Designing a minibinder against a bacterial phosphoesterase

The starting design was an 85-residue minibinder that lay against a largely beta-stranded surface of a bacterial phosphoesterase. All structures and outcomes described here were computed, not measured in an assay.

Target sequence, possibly one domain of the enzyme: MKSIGVLSDTHGYLDERIFDHFANCDEIWHAGDIGSVEIIGQLQAFKPTRIVYGNIDTPQVRALTHENLHFEVEGFRVWITHIGGAPPRYNPQVMPVLKSNTPDIFVCGHSHILRVIRDKALNNMLYINPGAAGREGFHKFRTLLRFNLHEGLISQMEAIELGKRGVVYND

Starting binder: QEVIEIIKASGGEIFEVIDKILERRGLSPDYELLVLPLRENEYLVIVKTSGQFYELILRREGDYYYLLSFRRVEESESRFSRYKR

Backbone model:
């Protein structure tokens, strides 16, 4: 069993409560628009990480990350990339690959819209966008996702609301 | 409190649970899902299918889910509205 924490679109702001929400996760996936090298370091010091860059990321951030990640975990084939679109209209650069080599889990960010969809047309592929965890954009709330992967099963799929986009929590 | 339905899901697999609940009600198997923790082992589940929005409350005990609430809601009342524009 592997517990996964998923976030995206931090845009240079990493809410410290993320570490509490992901404390029992085995690894962290970041779907791009990280916004700083410091965030990469904070995540890597916390847990094993899989990080792609997004369209706002500097050359320094891009050099430490990847445009695309393809990997296997707990019997799942996973693809993480920042600009994926959404069903039924995936990014034209992504759609041919989704059709020819469909992953079990496809993770993207960019839209800042929290979505969890079983795409029946793509062999029940799980489409995930964790929404935005950062303070920049048009989203109303900052969000995370977490779930467990175990031998081809997905359990404990949970959306976590961090708070309103512009609100800083002082504890 | 009152249990509307009991669903067994292998390994507590949430998509199997939602599939069964929707099937038993004749609702479309093509859906979007949000699962929000309410309290220990209890979840607020929002399902969007065929342009309709449903709010469920599920309690998990091992491989069993207990459906405690099932109601149709308007889009503006659903938690989906918080995460869209």

The binder's second strand made backbone hydrogen bonds from L33 to target V116 and from V35 to target A159. On that strand, E32 formed a salt bridge with target R115. From the first helix, F15 rested against target V116, R118, L126, I154 and M157, while R82 and Y83 of the second helix engaged target F141 and E161.

Each round was compared with the parent sequence, the best design up to that point. All substitutions were in the binder, and all residues numbered above 85 belong to the target.

Round 1. R60W brought a predicted loss in complex formation. On the fourth strand, R60 had hydrogen-bonded to target Q156, whereas tryptophan only leaned against it. Giving up a polar interaction may have been the cost in this parent sequence, which was kept.

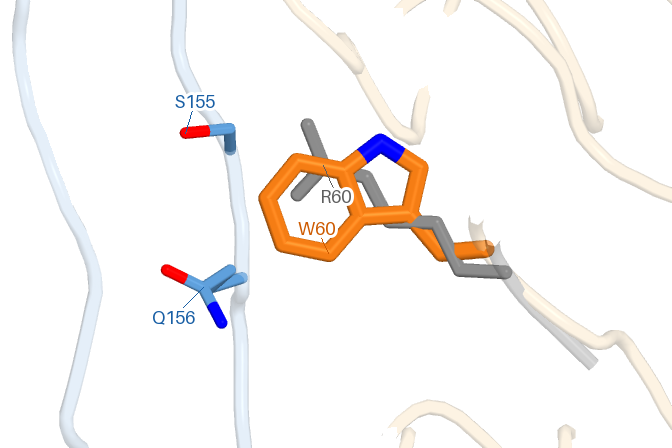
R60W beside target S155 and Q156, with the old side chain in gray, the new one in orange and target residues in blue. In every panel, a dashed line is a polar contact in that particular model; a bond that most other predictions lack is treated as absent in the text.

Round 2. There was reason to expect that Y31F+E32F made binding much weaker. Y31 had only grazed target I117 and R118, but E32 had lain against I117 and paired with R115. The variant could not be placed reliably on the target. Losing the acid was a plausible cause, though the two changes were not separated. Both were dropped.

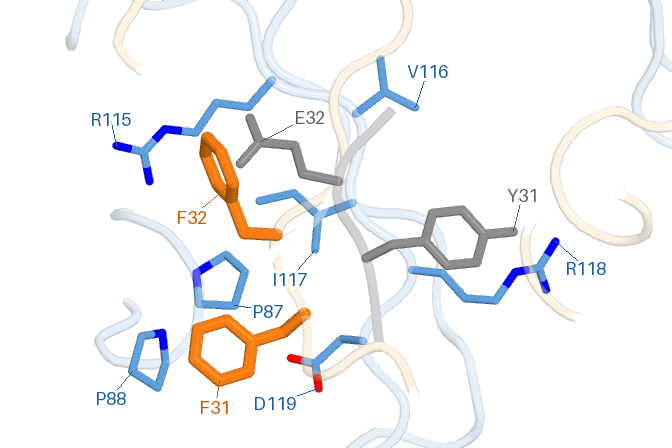
Y31F+E32F near the target stretch from R115 to D119.

Round 3. The L33F mutant showed enhanced predicted binding. The backbone hydrogen bond to target V116 persisted, and the ring added side-chain contact with V116 and M157, apparently reaching nonpolar surface that this leucine had missed. Binder L34 also met V116 as F15 let go of it, and salt bridges appeared from D19 to target R118 and from R79 to target E161. L33F entered the parent sequence.

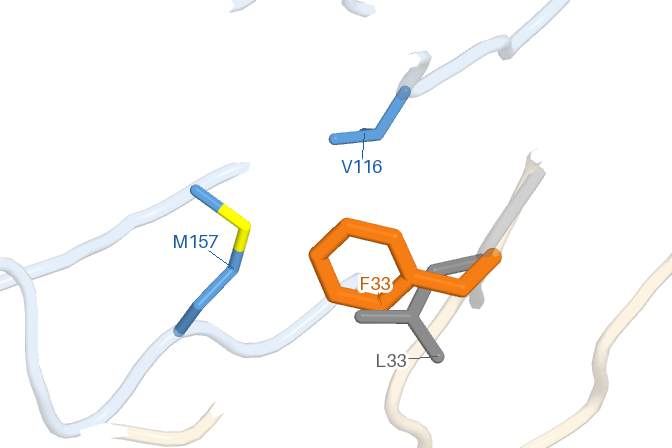
L33F with target V116 and M157.

Round 4. With F15E+L34I+P37K+R60N, the binder was predicted to rank far below the parent sequence, and no dependable complex emerged. F15 had covered target R118, L126 and I154, L34 had touched L114 and V116, P37 had skimmed E158 and A159, and R60 had bonded to Q156. A charge beside the greasy L126 and I154 seemed a likely liability, but no single change could be blamed. None was retained.

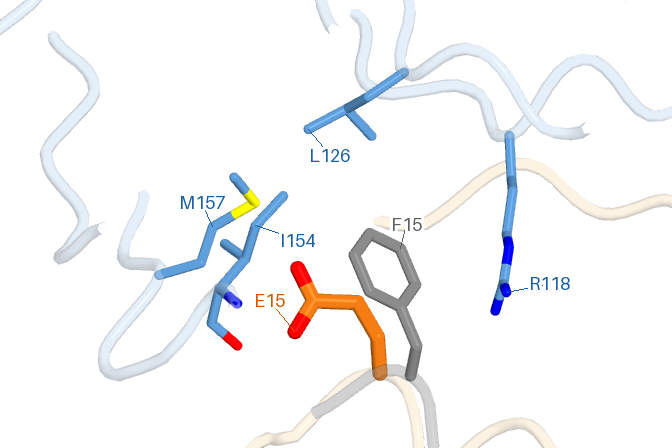
F15E, laid onto the earlier design's pose, with target R118, L126, I154 and M157.

Round 5. E13D+V17A+F33L+E61D led to a computed loss in complex formation. In its loop, the shorter D13 kept the hydrogen bond to the backbone of target I154 but otherwise touched only L153. Leucine at 33 gave up the ring's contacts with V116 and M157, and positions 17 and 61 had no lasting target contact in either form. Thinner packing might have explained the loss, although its source was not isolated. The parent sequence stood.

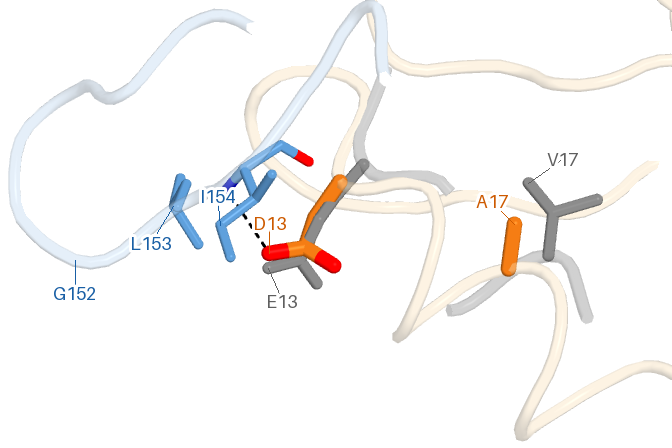
E13D and V17A, with target G152, L153 and I154.

Round 6. Y43I was expected to leave binding about as strong as before. On the third strand, tyrosine had rested against target E158, while isoleucine found no steady partner. Elsewhere, binder P29 gained contact with target K120. The tyrosine's contact seemed dispensable, but with no gain the substitution was set aside.

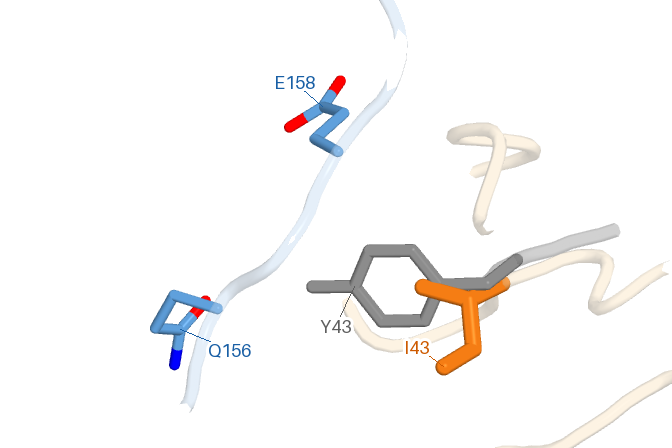
Y43I near target Q156 and E158.

Round 7. For the E13D+D30S mutant, modelled binding was enhanced. D13 again held the backbone of target I154 while losing its packing against that residue. In the loop before the second strand, D30 had only brushed target R118 and K120, whereas the small, neutral serine settled against K120. The bridge from binder R79 to E161 disappeared. These contacts did not clearly explain the gain or assign it to either change. Both were carried forward.

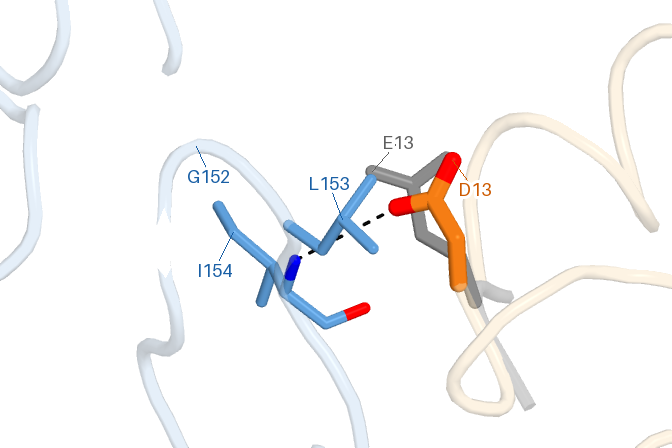
E13D beside target G152, L153 and I154.

Round 8. With L36F, the binder likely ranked above the parent sequence in predicted binding. Both side chains lay against target A159, and the bridge from binder R79 to target E161 returned. Alanine's small side chain leaves room for a neighbor, so a broad ring may have covered it better, though the partner itself had not changed. L36F was adopted.

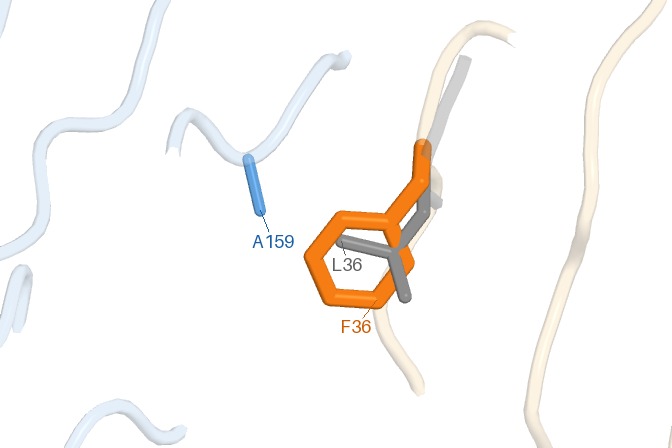
L36F next to target A159.

Round 9. D19E+E32D produced a predicted loss in complex formation, although both changes preserved charge. On the first helix, E19 bridged to target K120 as well as R118. D32 kept the salt bridge to R115 and the contact with I117, but no longer lay along R115. Hydrogen bonds from binder D13 and R85 to the target backbone also vanished. An added salt bridge was thus no guarantee of a gain, and the pair was discarded.

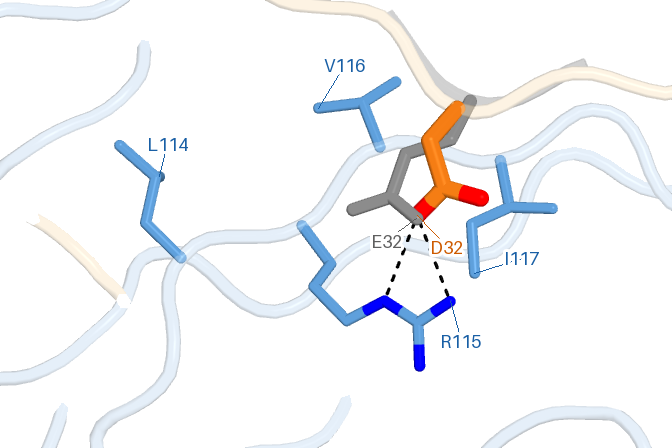
E32D with target L114, R115, V116 and I117.

Round 10. V35Q+F36R was expected to make binding much weaker. V35 had touched target M157 and hydrogen-bonded through its backbone to A159, which F36 also covered. The variant had no trustworthy placement. Long polar side chains probably suited this nonpolar patch poorly, though either one could have been responsible. Neither was kept.

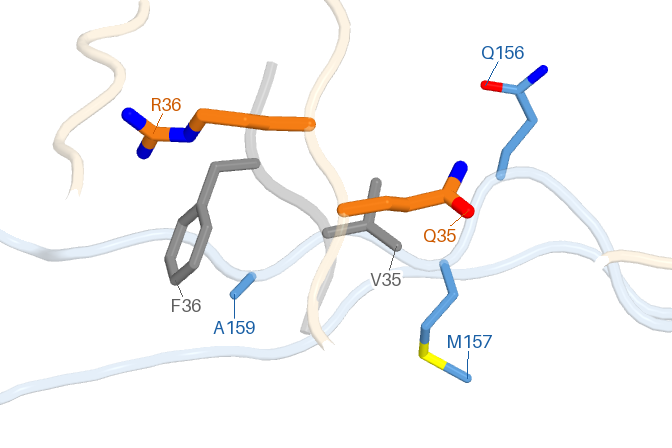
V35Q+F36R near target Q156, M157 and A159.

Round 11. In the F33L mutant, predicted binding was roughly preserved. Leucine kept the backbone bond to target V116 and lost the ring's contacts with V116 and M157, but binder F15 now reached both. That compensation may have explained why the ring mattered less than in round 3, although other contacts, including binder I14 with target I154, were lost. F33 stayed.

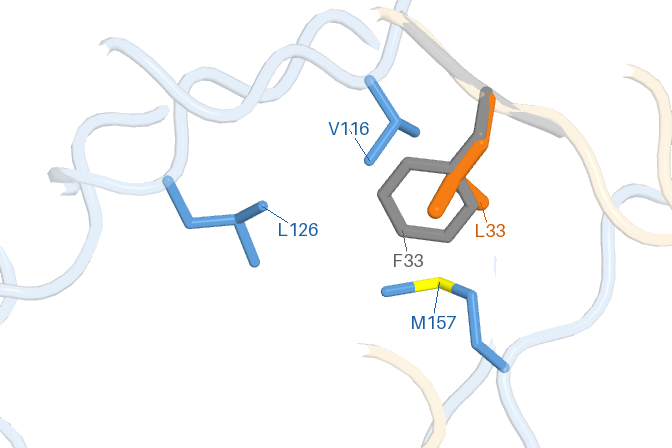
F33L with target V116, L126 and M157.

Round 12. With E32A, the binder was predicted to rank far below the parent sequence. Alanine lost the salt bridge and packing with target R115 and only grazed V116 and I117. Binder D13 and I14 also lost contacts with I154, and new ones from S30, Y31 and R82 did not compensate. This lone substitution pointed to the glutamate as an anchor, probably through both charge and reach. E32 was retained.

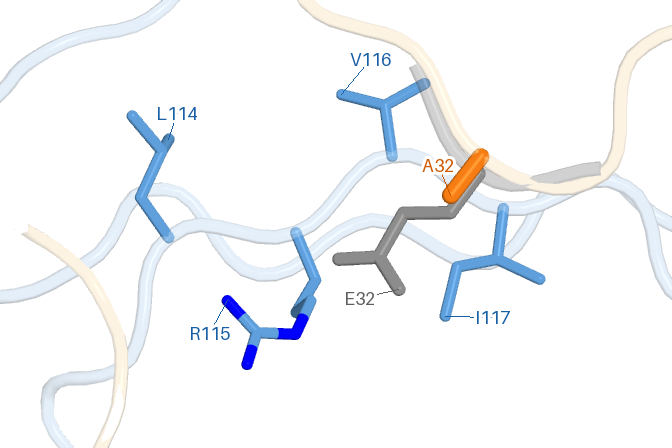
E32A beside target L114, R115, V116 and I117.

Round 13. I14F+F15R+F33Y+F36L caused a large predicted loss in complex formation, leaving no credible bound arrangement. I14 had held target I154 by backbone and side chain, F15 had covered R118, L126 and I154, F33 had met V116 and M157, and F36 had lain on A159. Arginine near target R118, or a hydroxyl among nonpolar groups, might have been unfavorable, but the effects could not be disentangled. The set was rejected.

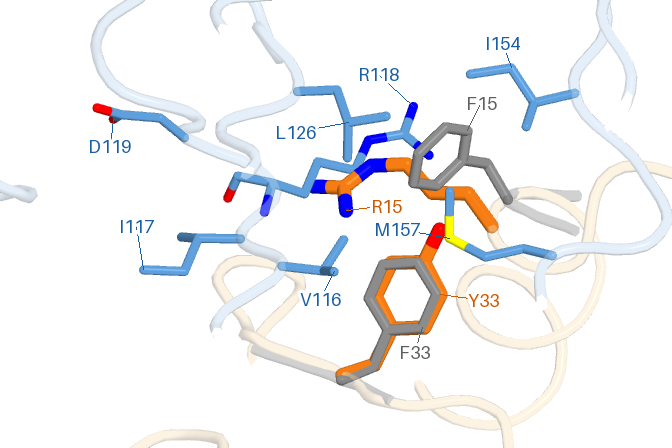
F15R and F33Y, laid onto the earlier design's pose, with target V116, R118, L126, I154 and M157.

Round 14. There was reason to expect much weaker binding from E32D+P37Q+R82L+Y83R, whose position on the target was left uncertain. Besides shortening the partner of target R115 and replacing the proline against E158, it altered the second helix. There, R82 had touched F141 and bridged to E161, and Y83 had met L114 and T143 and hydrogen-bonded to E161. Disturbing several sites together probably did the damage. The parent sequence was unchanged.

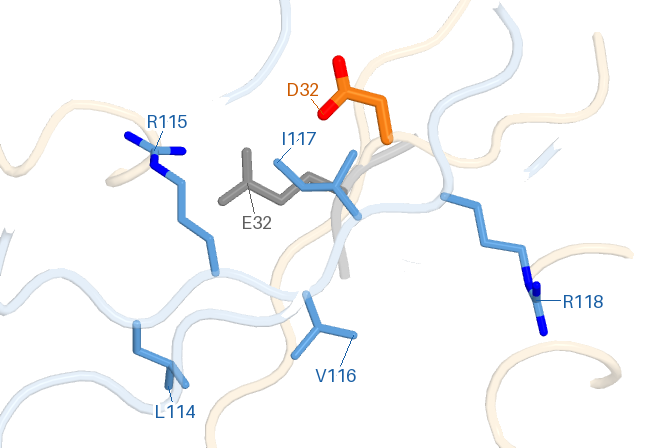
E32D with the target stretch from L114 to R118.

Round 15. The P37R mutant had essentially preserved computed binding. At this second-strand position, arginine touched target E158 as proline had, but also brought its positive charge near target R146. Hydrogen bonds from binder D13, R60 and R85 were lost. The mixed charges nearby may have offered arginine no net benefit, and it was not adopted in this round.

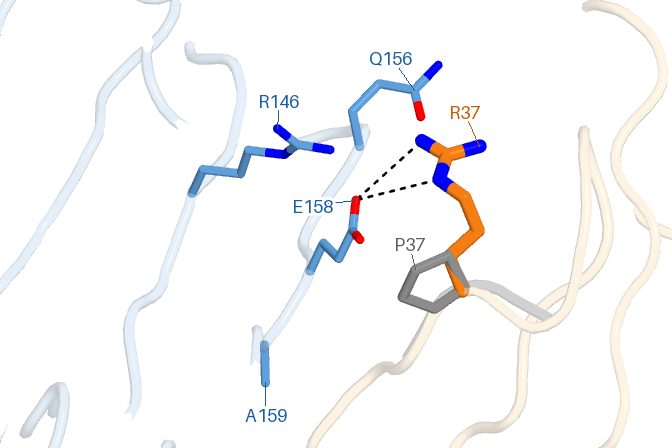
P37R among target R146, Q156, E158 and A159.

Round 16. With R60W, the binder was predicted to rank alongside the parent sequence. As in round 1, a hydrogen bond to target Q156 gave way to simple contact, yet this time without evident cost. The local contacts did not explain the difference, which suggested that the bond's value depended on the rest of the design. R60 remained.

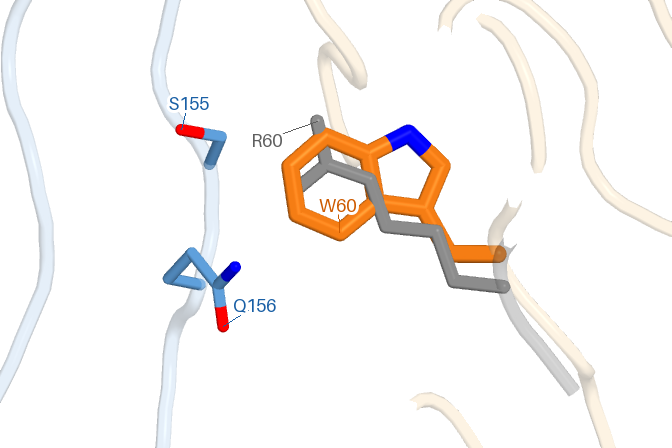
R60W beside target S155 and Q156.

Round 17. Y43F made no appreciable difference to predicted complex formation. In this parent sequence, Y43 had hydrogen-bonded to target Q156 and touched E158. Without the hydroxyl, the ring only skimmed Q156, and binder R60 lost its bond there too. As in round 6, this edge of the interface seemed tolerant. Y43 was kept.

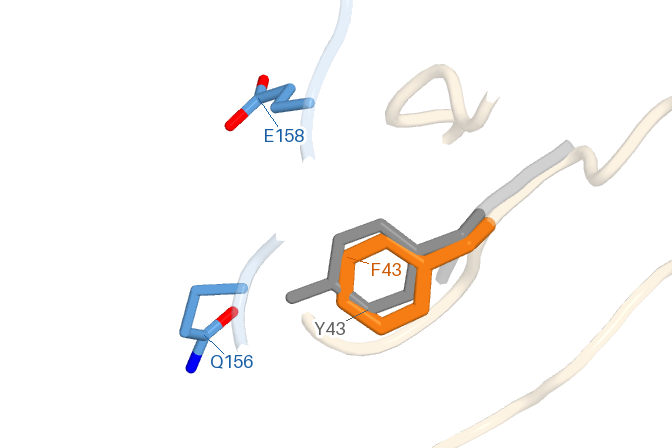
Y43F near target Q156 and E158.

Round 18. F15V+E16M+S28D+P37R was expected to make binding stronger. V15 kept contact with target R118 and I154 but released L126, which binder F33 took up. M16 just brushed L153, and loop residue 28 stayed clear of the target. R37 now formed a salt bridge with E158, while still close to R146. Binder D13 regained packing against I154, and S30 bonded to the backbone of R118. A smaller nonpolar residue at 15 may have let its neighbors settle closer, but no one change could be credited, and P37R alone had been neutral. All were carried forward.

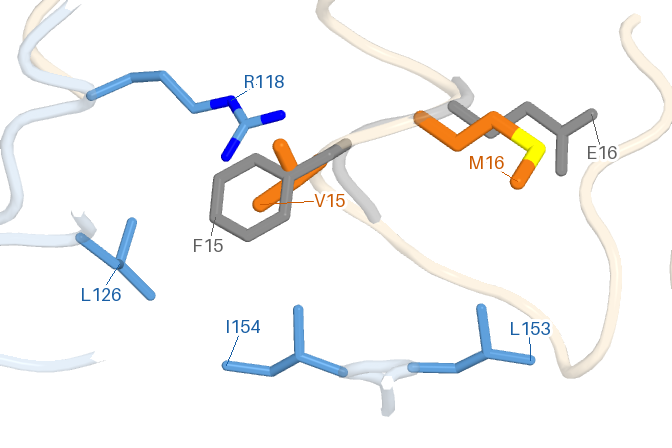
F15V and E16M with target R118, L126, L153 and I154.

That variant was the best overall. It carried E13D+F15V+E16M+S28D+D30S+L33F+L36F+P37R, had a confidently modelled interface, and ranked far above the start in predicted binding.

Final binder: QEVIEIIKASGGDIVMVIDKILERRGLDPSYEFLVFRLRENEYLVIVKTSGQFYELILRREGDYYYLLSFRRVEESESRFSRYKR

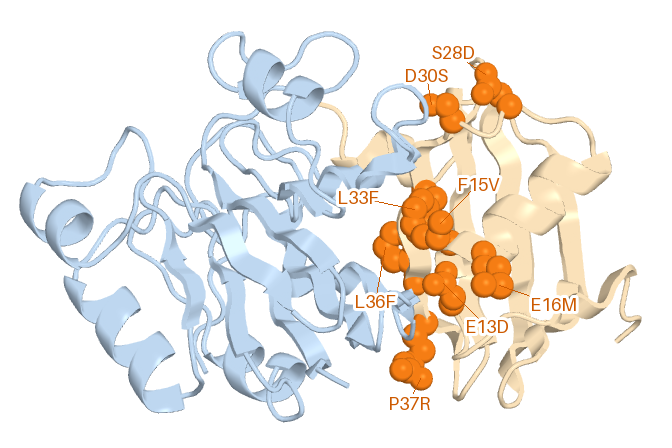
The final complex, with the target in pale blue, the binder in pale orange and side chains that differ from the start as orange spheres.

For this target, the predictions favored a binder strand whose backbone paired at positions 31, 33 and 35 with target R118, V116 and A159, with I14 holding target I154 alongside. The clearest side-chain preference was glutamate at 32, facing target R115. Nonpolar residues suited the patch formed by target V116, L126, I154, M157 and A159: phenylalanine or valine at 15, valine at 35, and phenylalanine at 36 and 33, although the ring's advantage at 33 depended on context.

Around that core, the favored design set D19 against target R118 and R79, R82 and Y83 against target E161, though none was tested alone. Position 43 was tolerant, and positions 37 and 60 could vary in some backgrounds. The predictions argued against removing the acid at 32 and, less firmly because the changes came in groups, against shortening it, placing charged or strongly polar residues at 15, 35 or 36, or replacing R82 and Y83 together.